# Editing a minibinder against an AHH domain-containing protein

The target is an AHH domain-containing protein from the Chryseobacterium group, possibly just one domain of it.

Target sequence: MLKGDLRQAHHIIPWELYDNPVVQKASLSSNAFHMNEAINGIPLNNVQHYGSHANYNARIEQYLNNWNAANPNATPDQAYNYAMYIIQKAKTAIQNNPTIKINDLIF

Starting binder sequence: NLSEKEKRELSAKEVEKYAKIIKKLQKEGASEKEIYRPLNRFLFAMAEITKDKDLVKEFMKELYREAGLPEEALFNH

Predicted starting complex, target first:
Amino acid sequence: MLKGDLRQAHHIIPWELYDNPVVQKASLSSNAFHMNEAINGIPLNNVQHYGSHANYNARIEQYLNNWNAANPNATPDQAYNYAMYIIQKAKTAIQNNPTIKINDLIF
Amino acid sequence: NLSEKEKRELSAKEVEKYAKIIKKLQKEGASEKEIYRPLNRFLFAMAEITKDKDLVKEFMKELYREAGLPEEALFNH
């Protein structure tokens, strides 16, 4: 792996969660959340991207599922706001830890 | 239950349909948000037709290509 030479776009809320209830509800919001829009993307360097993303993906899913269970009557706009909160939370953790695999991030 | 061939045929028809919708919106100067609405409808149609996340990714890329949308490196991990 070449040191620090590539940036790869990364779905902050992972593509694997395209059918997650919070993601689907957010897609119906006035802002029409879409997995491929720029706000859900962040460049990763080779160190951050390396290896499995399974722990990272599971953490994002846990946040979404826990919020969904706690907020069964949430509107699409409320789901969108929560999705944006999770995106910002993950983005901050990623940006503050340029030398740590995202799979090892705690946030 | 649809066969692999049936899934692909139906999905290709949806690509053609939504590419036309998106191209029309682009010609009309639609905002990014206005473009995301048909993209979301297409995504959910692909999920229903294919029940296969890899096929969903494949046909989403095909729609971007057909509609002239910038292919997203966001599909990379």

Every structure and change in binding described here is a prediction rather than a measurement.

## Mutant 1: p.Phe75Gln

This edit swaps an aromatic ring in binder helix 4 for a polar amide. Phe75 has no assignable partners, because the starting binder cannot be reliably placed on the target. What p.Phe75Gln does to predicted binding, relative to the start, is essentially nothing. The placement is still uncertain, so the result says little about this position. The starting design remains the parent sequence.

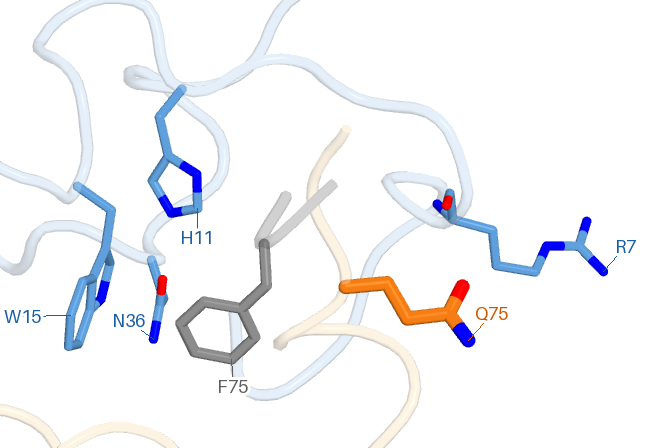
The p.Phe75Gln site near target Arg7, His11, Trp15 and Asn36, with the old side chain gray, the new one orange and target residues blue. These views use one predicted model apiece and draw its polar contacts as dashes; only those that persist from model to model count as bonds in the text.

## Mutant 2: p.Met60Asp

Met60, in binder helix 3, likewise has no dependable contacts, and here becomes a short acidic residue. Predicted affinity for the target after p.Met60Asp is greatly improved. The binder now takes up a defined position, with Asp60 hydrogen bonding to target Asn36. A carboxylate may help fix the orientation through a directional bond that methionine makes poorly. This mutant becomes the parent sequence.

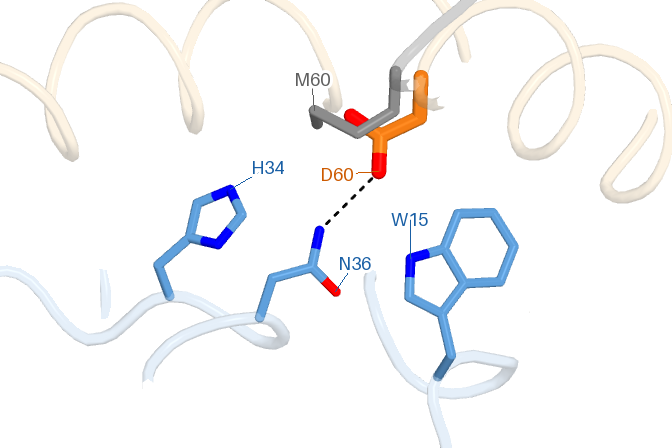
The p.Met60Asp site with target Trp15, His34 and Asn36.

## Mutant 3: p.Phe75Tyr

This edit adds a hydroxyl to binder Phe75, which now rests against target Ala9, His11, Asn36, Asn40 and Gly41. The predicted affinity conferred by p.Phe75Tyr trails that of the parent sequence. Of those partners, Tyr75 keeps only Ala9. The longer, more polar side chain probably fits this surface less well, and Phe75 stays.

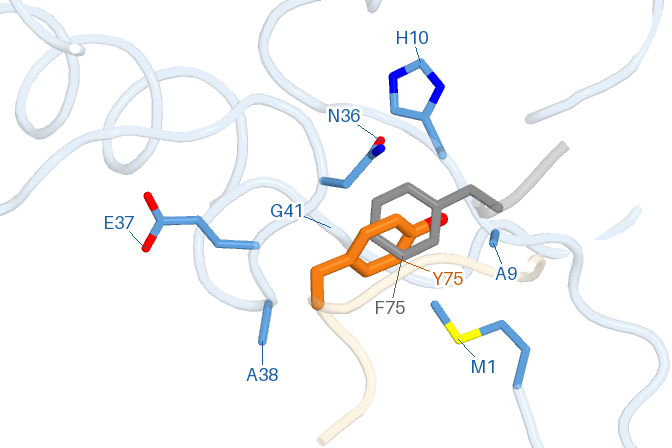
The p.Phe75Tyr site, with the old binder laid onto the new pose, near target Ala9, His10, Asn36, Glu37 and Gly41.

## Mutant 4: p.Asn40Glu

Binder Asn40, in helix 2, lies against target Ser27 and His34 and hydrogen bonds to the backbone of Phe33. With p.Asn40Glu, predicted affinity is compromised. Glu40 keeps the packing and bonds instead to target His34 and the Met35 backbone, while binder Tyr64 leaves target Asn36 and bonds to His34. However, the salt bridges from binder Lys53 to target Asp19 and from binder Lys57 to target Glu16 disappear. Their loss may outweigh the new bonds, and the edit is dropped.

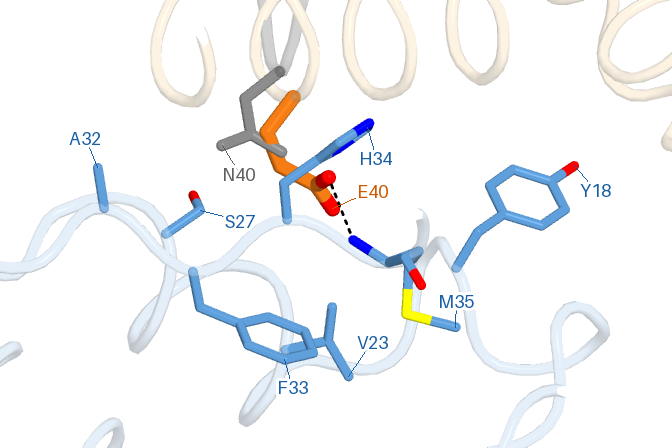
The p.Asn40Glu site with target Ser27, Phe33, His34 and Met35.

## Mutant 5: p.Asn40Tyr and p.Ala47Gln

Both edits enlarge side chains in binder helix 2, where Asn40 meets target Ser27, Phe33 and His34, and Ala47 touches target Tyr18. Their predicted consequence for complex formation is a gain.

Tyr40 stretches across target Tyr18, Val23, Ser27, His34 and Met35 and hydrogen bonds to the Tyr18 backbone. Gln47 both packs against and bonds to that same tyrosine. Binder Leu43 shifts from target His34 to Tyr18, and binder Asp60 gains packing and a hydrogen bond with target Trp15, although binder Leu39 and Phe44 lose contacts. Fuller coverage of Tyr18 is a plausible reason, but this mutant cannot divide the credit. Both edits enter the parent sequence.

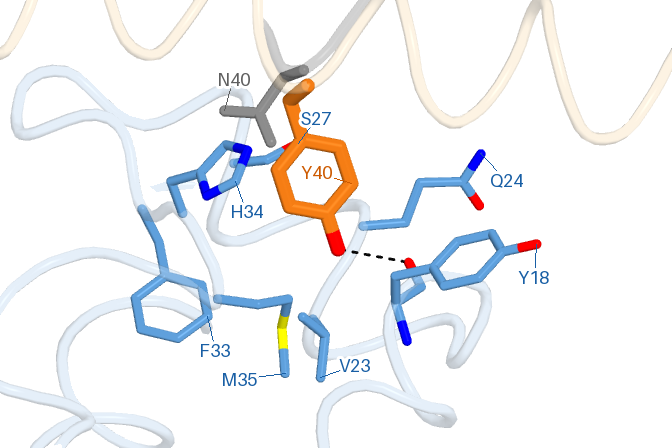
The p.Asn40Tyr site with target Tyr18, Val23, Ser27, His34 and Met35.

## Mutant 6: p.Tyr36Val and p.Lys57Glu

Binder Tyr36, in helix 2, contacts target His34 and Glu37. Binder Lys57, in helix 3, lies along target Trp15 and forms a salt bridge with Glu16. Computationally, the binder carrying both edits binds far less favorably than the parent sequence.

Val36 keeps the old partners and adds target Ala32 and Phe33. Glu57 still touches Trp15, but the salt bridge is gone, as is the packing of binder Tyr40 on Tyr18 and Asp60 on Trp15. Placing an acid beside Glu16 is a likely cost, though the valine may contribute too. Neither edit is kept.

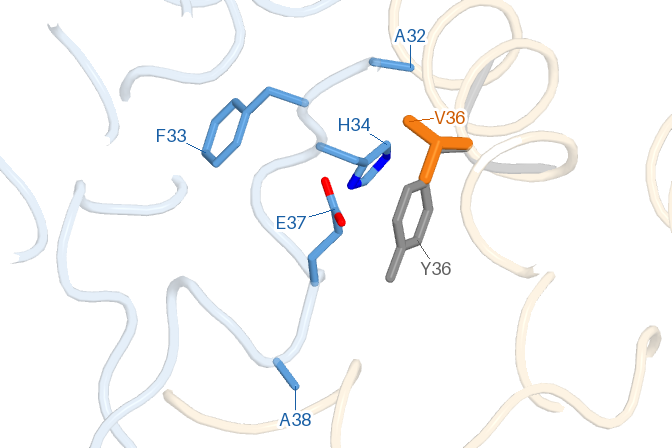
The p.Tyr36Val site with target Ala32, Phe33, His34 and Glu37.

## Mutant 7: p.Gln47Met

This edit gives a hydrophobic side chain of similar size to binder position 47, where glutamine packs against and hydrogen bonds to target Tyr18. What p.Gln47Met does to predicted binding is reduce it. Met47 retains the packing without the bond. New contacts from binder Tyr40, Leu43 and Phe44 do not make up the difference, which suggests that the polar tip matters. Gln47 stays.

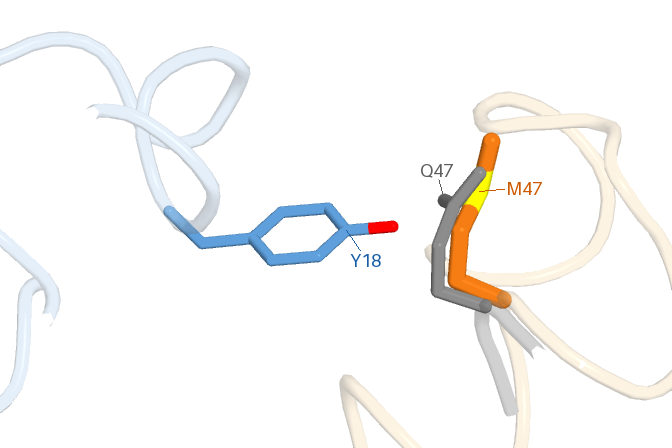
The p.Gln47Met site with target Tyr18.

## Mutant 8: p.Tyr36Phe

This edit removes the hydroxyl from binder Tyr36, whose ring sits against target His34 and Glu37. Predicted affinity after p.Tyr36Phe is improved. Phe36 holds both contacts and also reaches target Asn36. The hydroxyl has no evident bonding partner across the interface, so removing it may allow a closer fit and avoid the cost of stripping away its water. Phe36 joins the parent sequence.

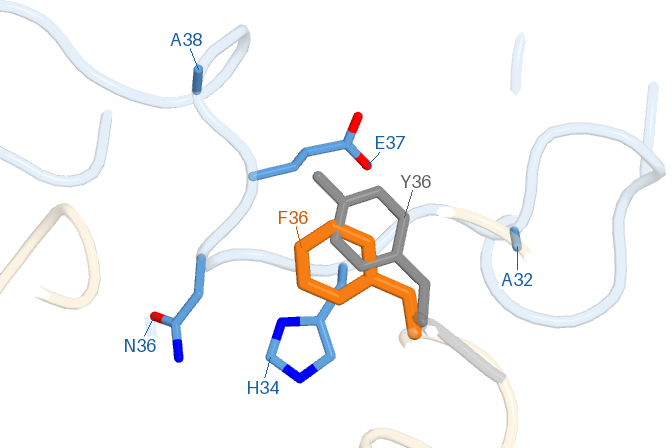
The p.Tyr36Phe site with target His34, Asn36 and Glu37.

## Mutant 9: p.Lys57Phe

An aromatic ring replaces binder Lys57, the partner of target Trp15 and Glu16. The predicted affinity conferred by p.Lys57Phe falls far below that of the parent sequence. The binder can no longer be placed reliably, so no new contacts can be assigned. Lysine offers a hydrocarbon stem to the tryptophan and a positive charge to the glutamate. Both replacements tried here lack that charge, which points to the salt bridge as important. Lys57 is retained.

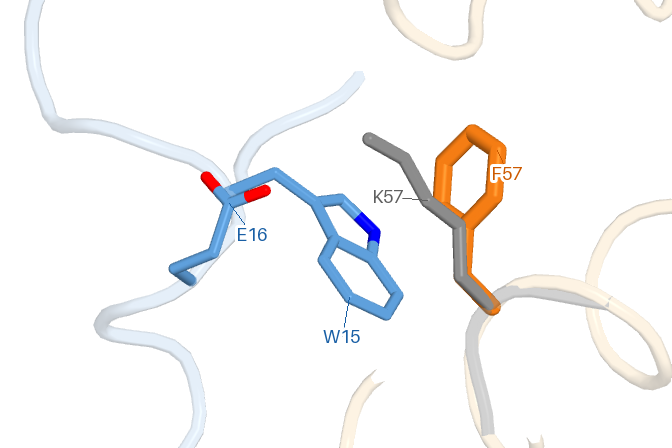
The p.Lys57Phe variant laid onto the earlier design's pose, with target Trp15 and Glu16.

## Mutant 10: p.Phe44Ile

Binder Phe44, in helix 2, rests on target Gln24 and here becomes a branched aliphatic residue. With p.Phe44Ile, predicted affinity is compromised. Ile44 still touches Gln24, and binder Glu32 and Phe36 pick up target Leu2. Binder Tyr40 gains a bond to the Gln24 backbone but stops packing on Tyr18. The change in shape may disturb how this neighboring ring sits, and the edit is dropped.

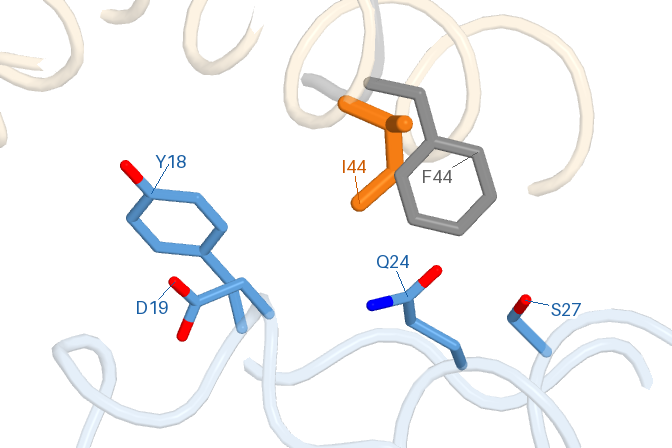
The p.Phe44Ile site with target Tyr18, Asp19, Gln24 and Ser27.

## Mutant 11: p.Phe44Tyr

Here binder position 44 keeps the ring that meets target Gln24 and acquires a hydroxyl. The predicted consequence of p.Phe44Tyr for complex formation is a loss. Tyr44 packs against Gln24 and hydrogen bonds to it, and binder Tyr40 also reaches that residue. These added contacts do not explain the decline. Phe44 stays.

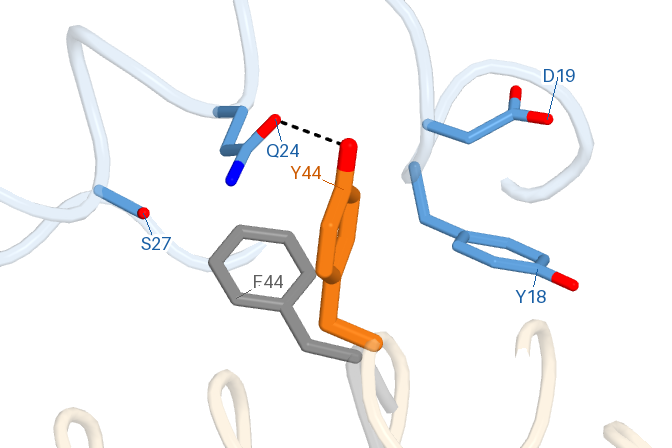
The p.Phe44Tyr site with target Tyr18, Asp19, Gln24 and Ser27.

## Mutant 12: p.Phe36Tyr and p.Tyr64Ile

Binder Phe36 contacts target His34, Asn36 and Glu37, while binder Tyr64, in helix 3, hydrogen bonds to Asn36. Computationally, the binder carrying both edits compares very unfavorably with the parent sequence.

Tyr36 loses touch with Asn36, and Ile64 only grazes it. Binder Asp60 gains a bond to Asn36 and Tyr40 reaches target Phe33, without rescuing the design. The first edit undoes the gain of mutant 8, and losing the Tyr64 bond probably adds to the cost. Both edits are discarded.

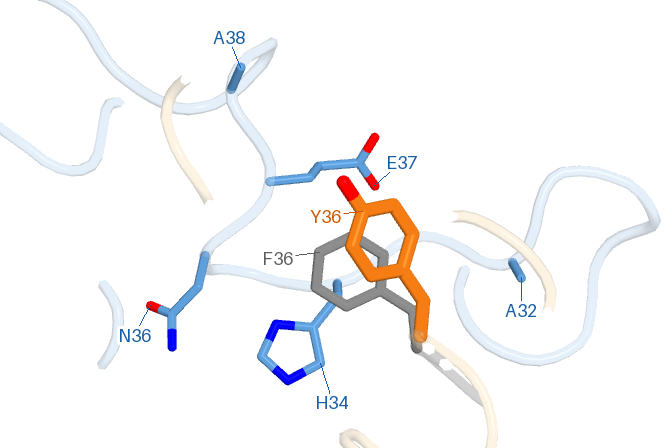
The p.Phe36Tyr site with target His34, Asn36 and Glu37.

## Mutant 13: p.Tyr40Thr and p.Phe44Asn

Small polar residues replace two binder rings: Tyr40, which spans the target from Tyr18 to Met35, and Phe44, which lies on Gln24. What this pair does to predicted binding is essentially nothing.

Thr40 touches only target Ser27, and Asn44 hydrogen bonds to Gln24. Binder Arg37 moves its backbone bond from target Ser30 to Ser27, binder Leu39 meets His34, and binder Asp60 bonds to Asn36. Meanwhile, binder Phe36 loses Asn36 and Leu43 loses Tyr18. The rearranged contacts may offset the missing rings. The parent sequence is unchanged.

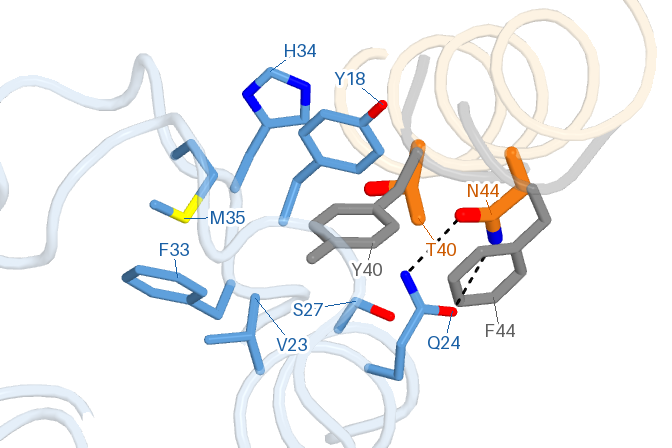
The p.Tyr40Thr and p.Phe44Asn sites with target Tyr18, Gln24, Ser27 and His34.

## Mutant 14: p.Lys51Asp and p.Leu74Tyr

Binder Lys51 sits in a loop with no persistent target contact, and Leu74, in helix 4, only brushes target Asn36, Glu37 and Ala38. Predicted affinity after these two edits is improved.

Asp51 also lacks a steady partner. Tyr74 packs against Asn36 and makes a backbone hydrogen bond to target His11. Binder Phe75 gains contact with target Trp15, and binder Gln47 bonds to Gln24. Better seating of helix 4 is a plausible explanation, although an indirect effect of the charge reversal cannot be excluded. Both edits pass into the parent sequence.

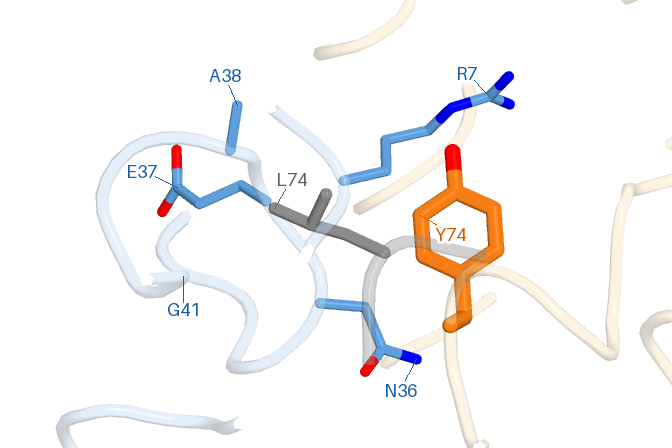
The p.Leu74Tyr site with target Arg7, Asn36, Glu37 and Ala38.

## Mutant 15: p.Lys33Ala and p.Pro70Tyr

Binder Lys33, in helix 2, leans on target Asn31, whereas Pro70 lies in a loop with no lasting target contact. The predicted affinity conferred by the pair trails that of the parent sequence.

Ala33 scarcely reaches Asn31 and Ala32, and Tyr70 finds no steady partner. Binder Tyr74 loses its bond to His11, and Phe75 leaves Trp15. Removing the proline may loosen the loop that positions helix 4, but the shortened residue 33 could also be responsible. Neither edit is kept.

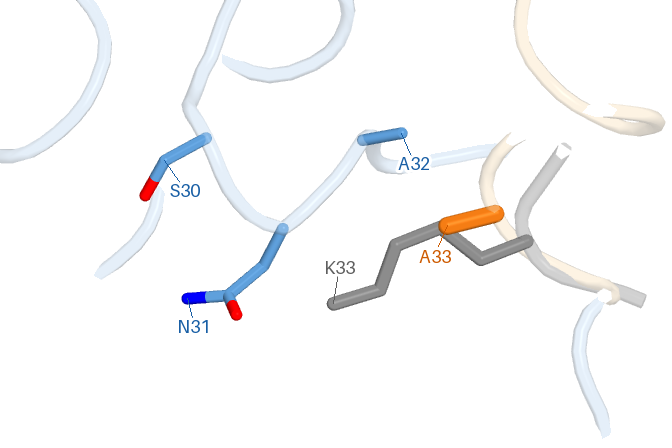
The p.Lys33Ala site with target Ser30, Asn31 and Ala32.

## Mutant 16: p.Tyr40Asn

This edit restores the starting residue at binder position 40, where tyrosine covers target Tyr18, Val23, Ser27, His34 and Met35. With p.Tyr40Asn, predicted affinity is severely compromised.

Asn40 touches only Ser27 and bonds to the Phe33 backbone. Binder Phe36, Leu43 and Tyr74 also lose their contacts with target Asn36, Tyr18 and His11, respectively. Tyr40 therefore appears to support the surrounding interface in this background, although mutant 13 shows that threonine is tolerated when paired with Asn44. Tyr40 stays.

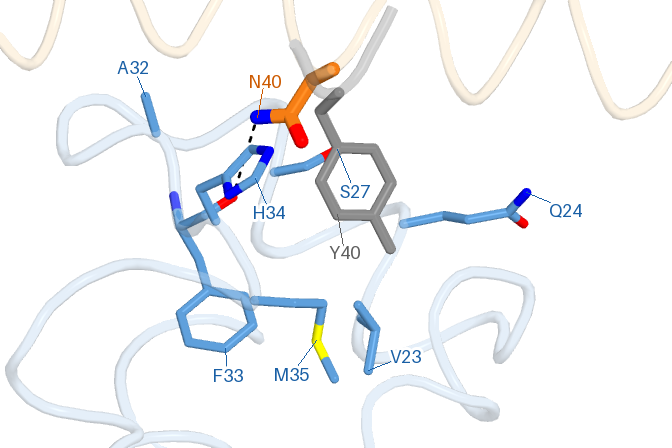
The p.Tyr40Asn site with target Val23, Ser27, Phe33, His34 and Met35.

## The resulting design

The best design overall is mutant 14, carrying p.Tyr36Phe, p.Asn40Tyr, p.Ala47Gln, p.Lys51Asp, p.Met60Asp and p.Leu74Tyr. It is predicted to bind far better than the start, through a confidently modelled interface.

Final binder sequence: NLSEKEKRELSAKEVEKYAKIIKKLQKEGASEKEIFRPLYRFLFAMQEITDDKDLVKEFDKELYREAGLPEEAYFNH

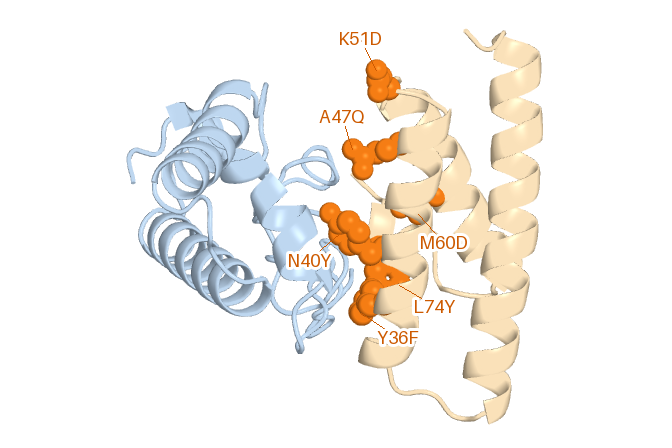
The whole final complex, with the target pale blue, the binder pale orange and side chains that differ from the start as orange spheres.

## What this target wants from a binder

On binder helix 2, the predictions favor tyrosine at 40, bridging target Tyr18 and the His34 region, and phenylalanine at 36 against His34, Asn36 and Glu37. Position 44 does best as phenylalanine beside Gln24, though the Thr40 and Asn44 pair is comparable. Position 47 suits a glutamine that can both pack and hydrogen bond near Tyr18 and Gln24. Binder Leu43 adds packing on Tyr18, and Arg37 bonds to the backbone of target Ser29 and Ser30.

On helix 3, they favor aspartate at 60, which in the final model bonds to target Trp15, and lysine at 57, paired with Glu16. Binder Lys53 pairs with target Asp19, and Tyr64 bonds to Asn36. On helix 4, Tyr74 (tested only with Asp51) and Phe75 cover target Asn36 and Trp15.

The predictions disfavor removing the positive charge at 57, adding a hydroxyl to the rings at 36, 44 or 75, and placing glutamate or asparagine at 40, isoleucine at 44 or methionine at 47. An extra hydrogen bond does not assure a predicted gain, particularly when salt bridges or packing are lost elsewhere.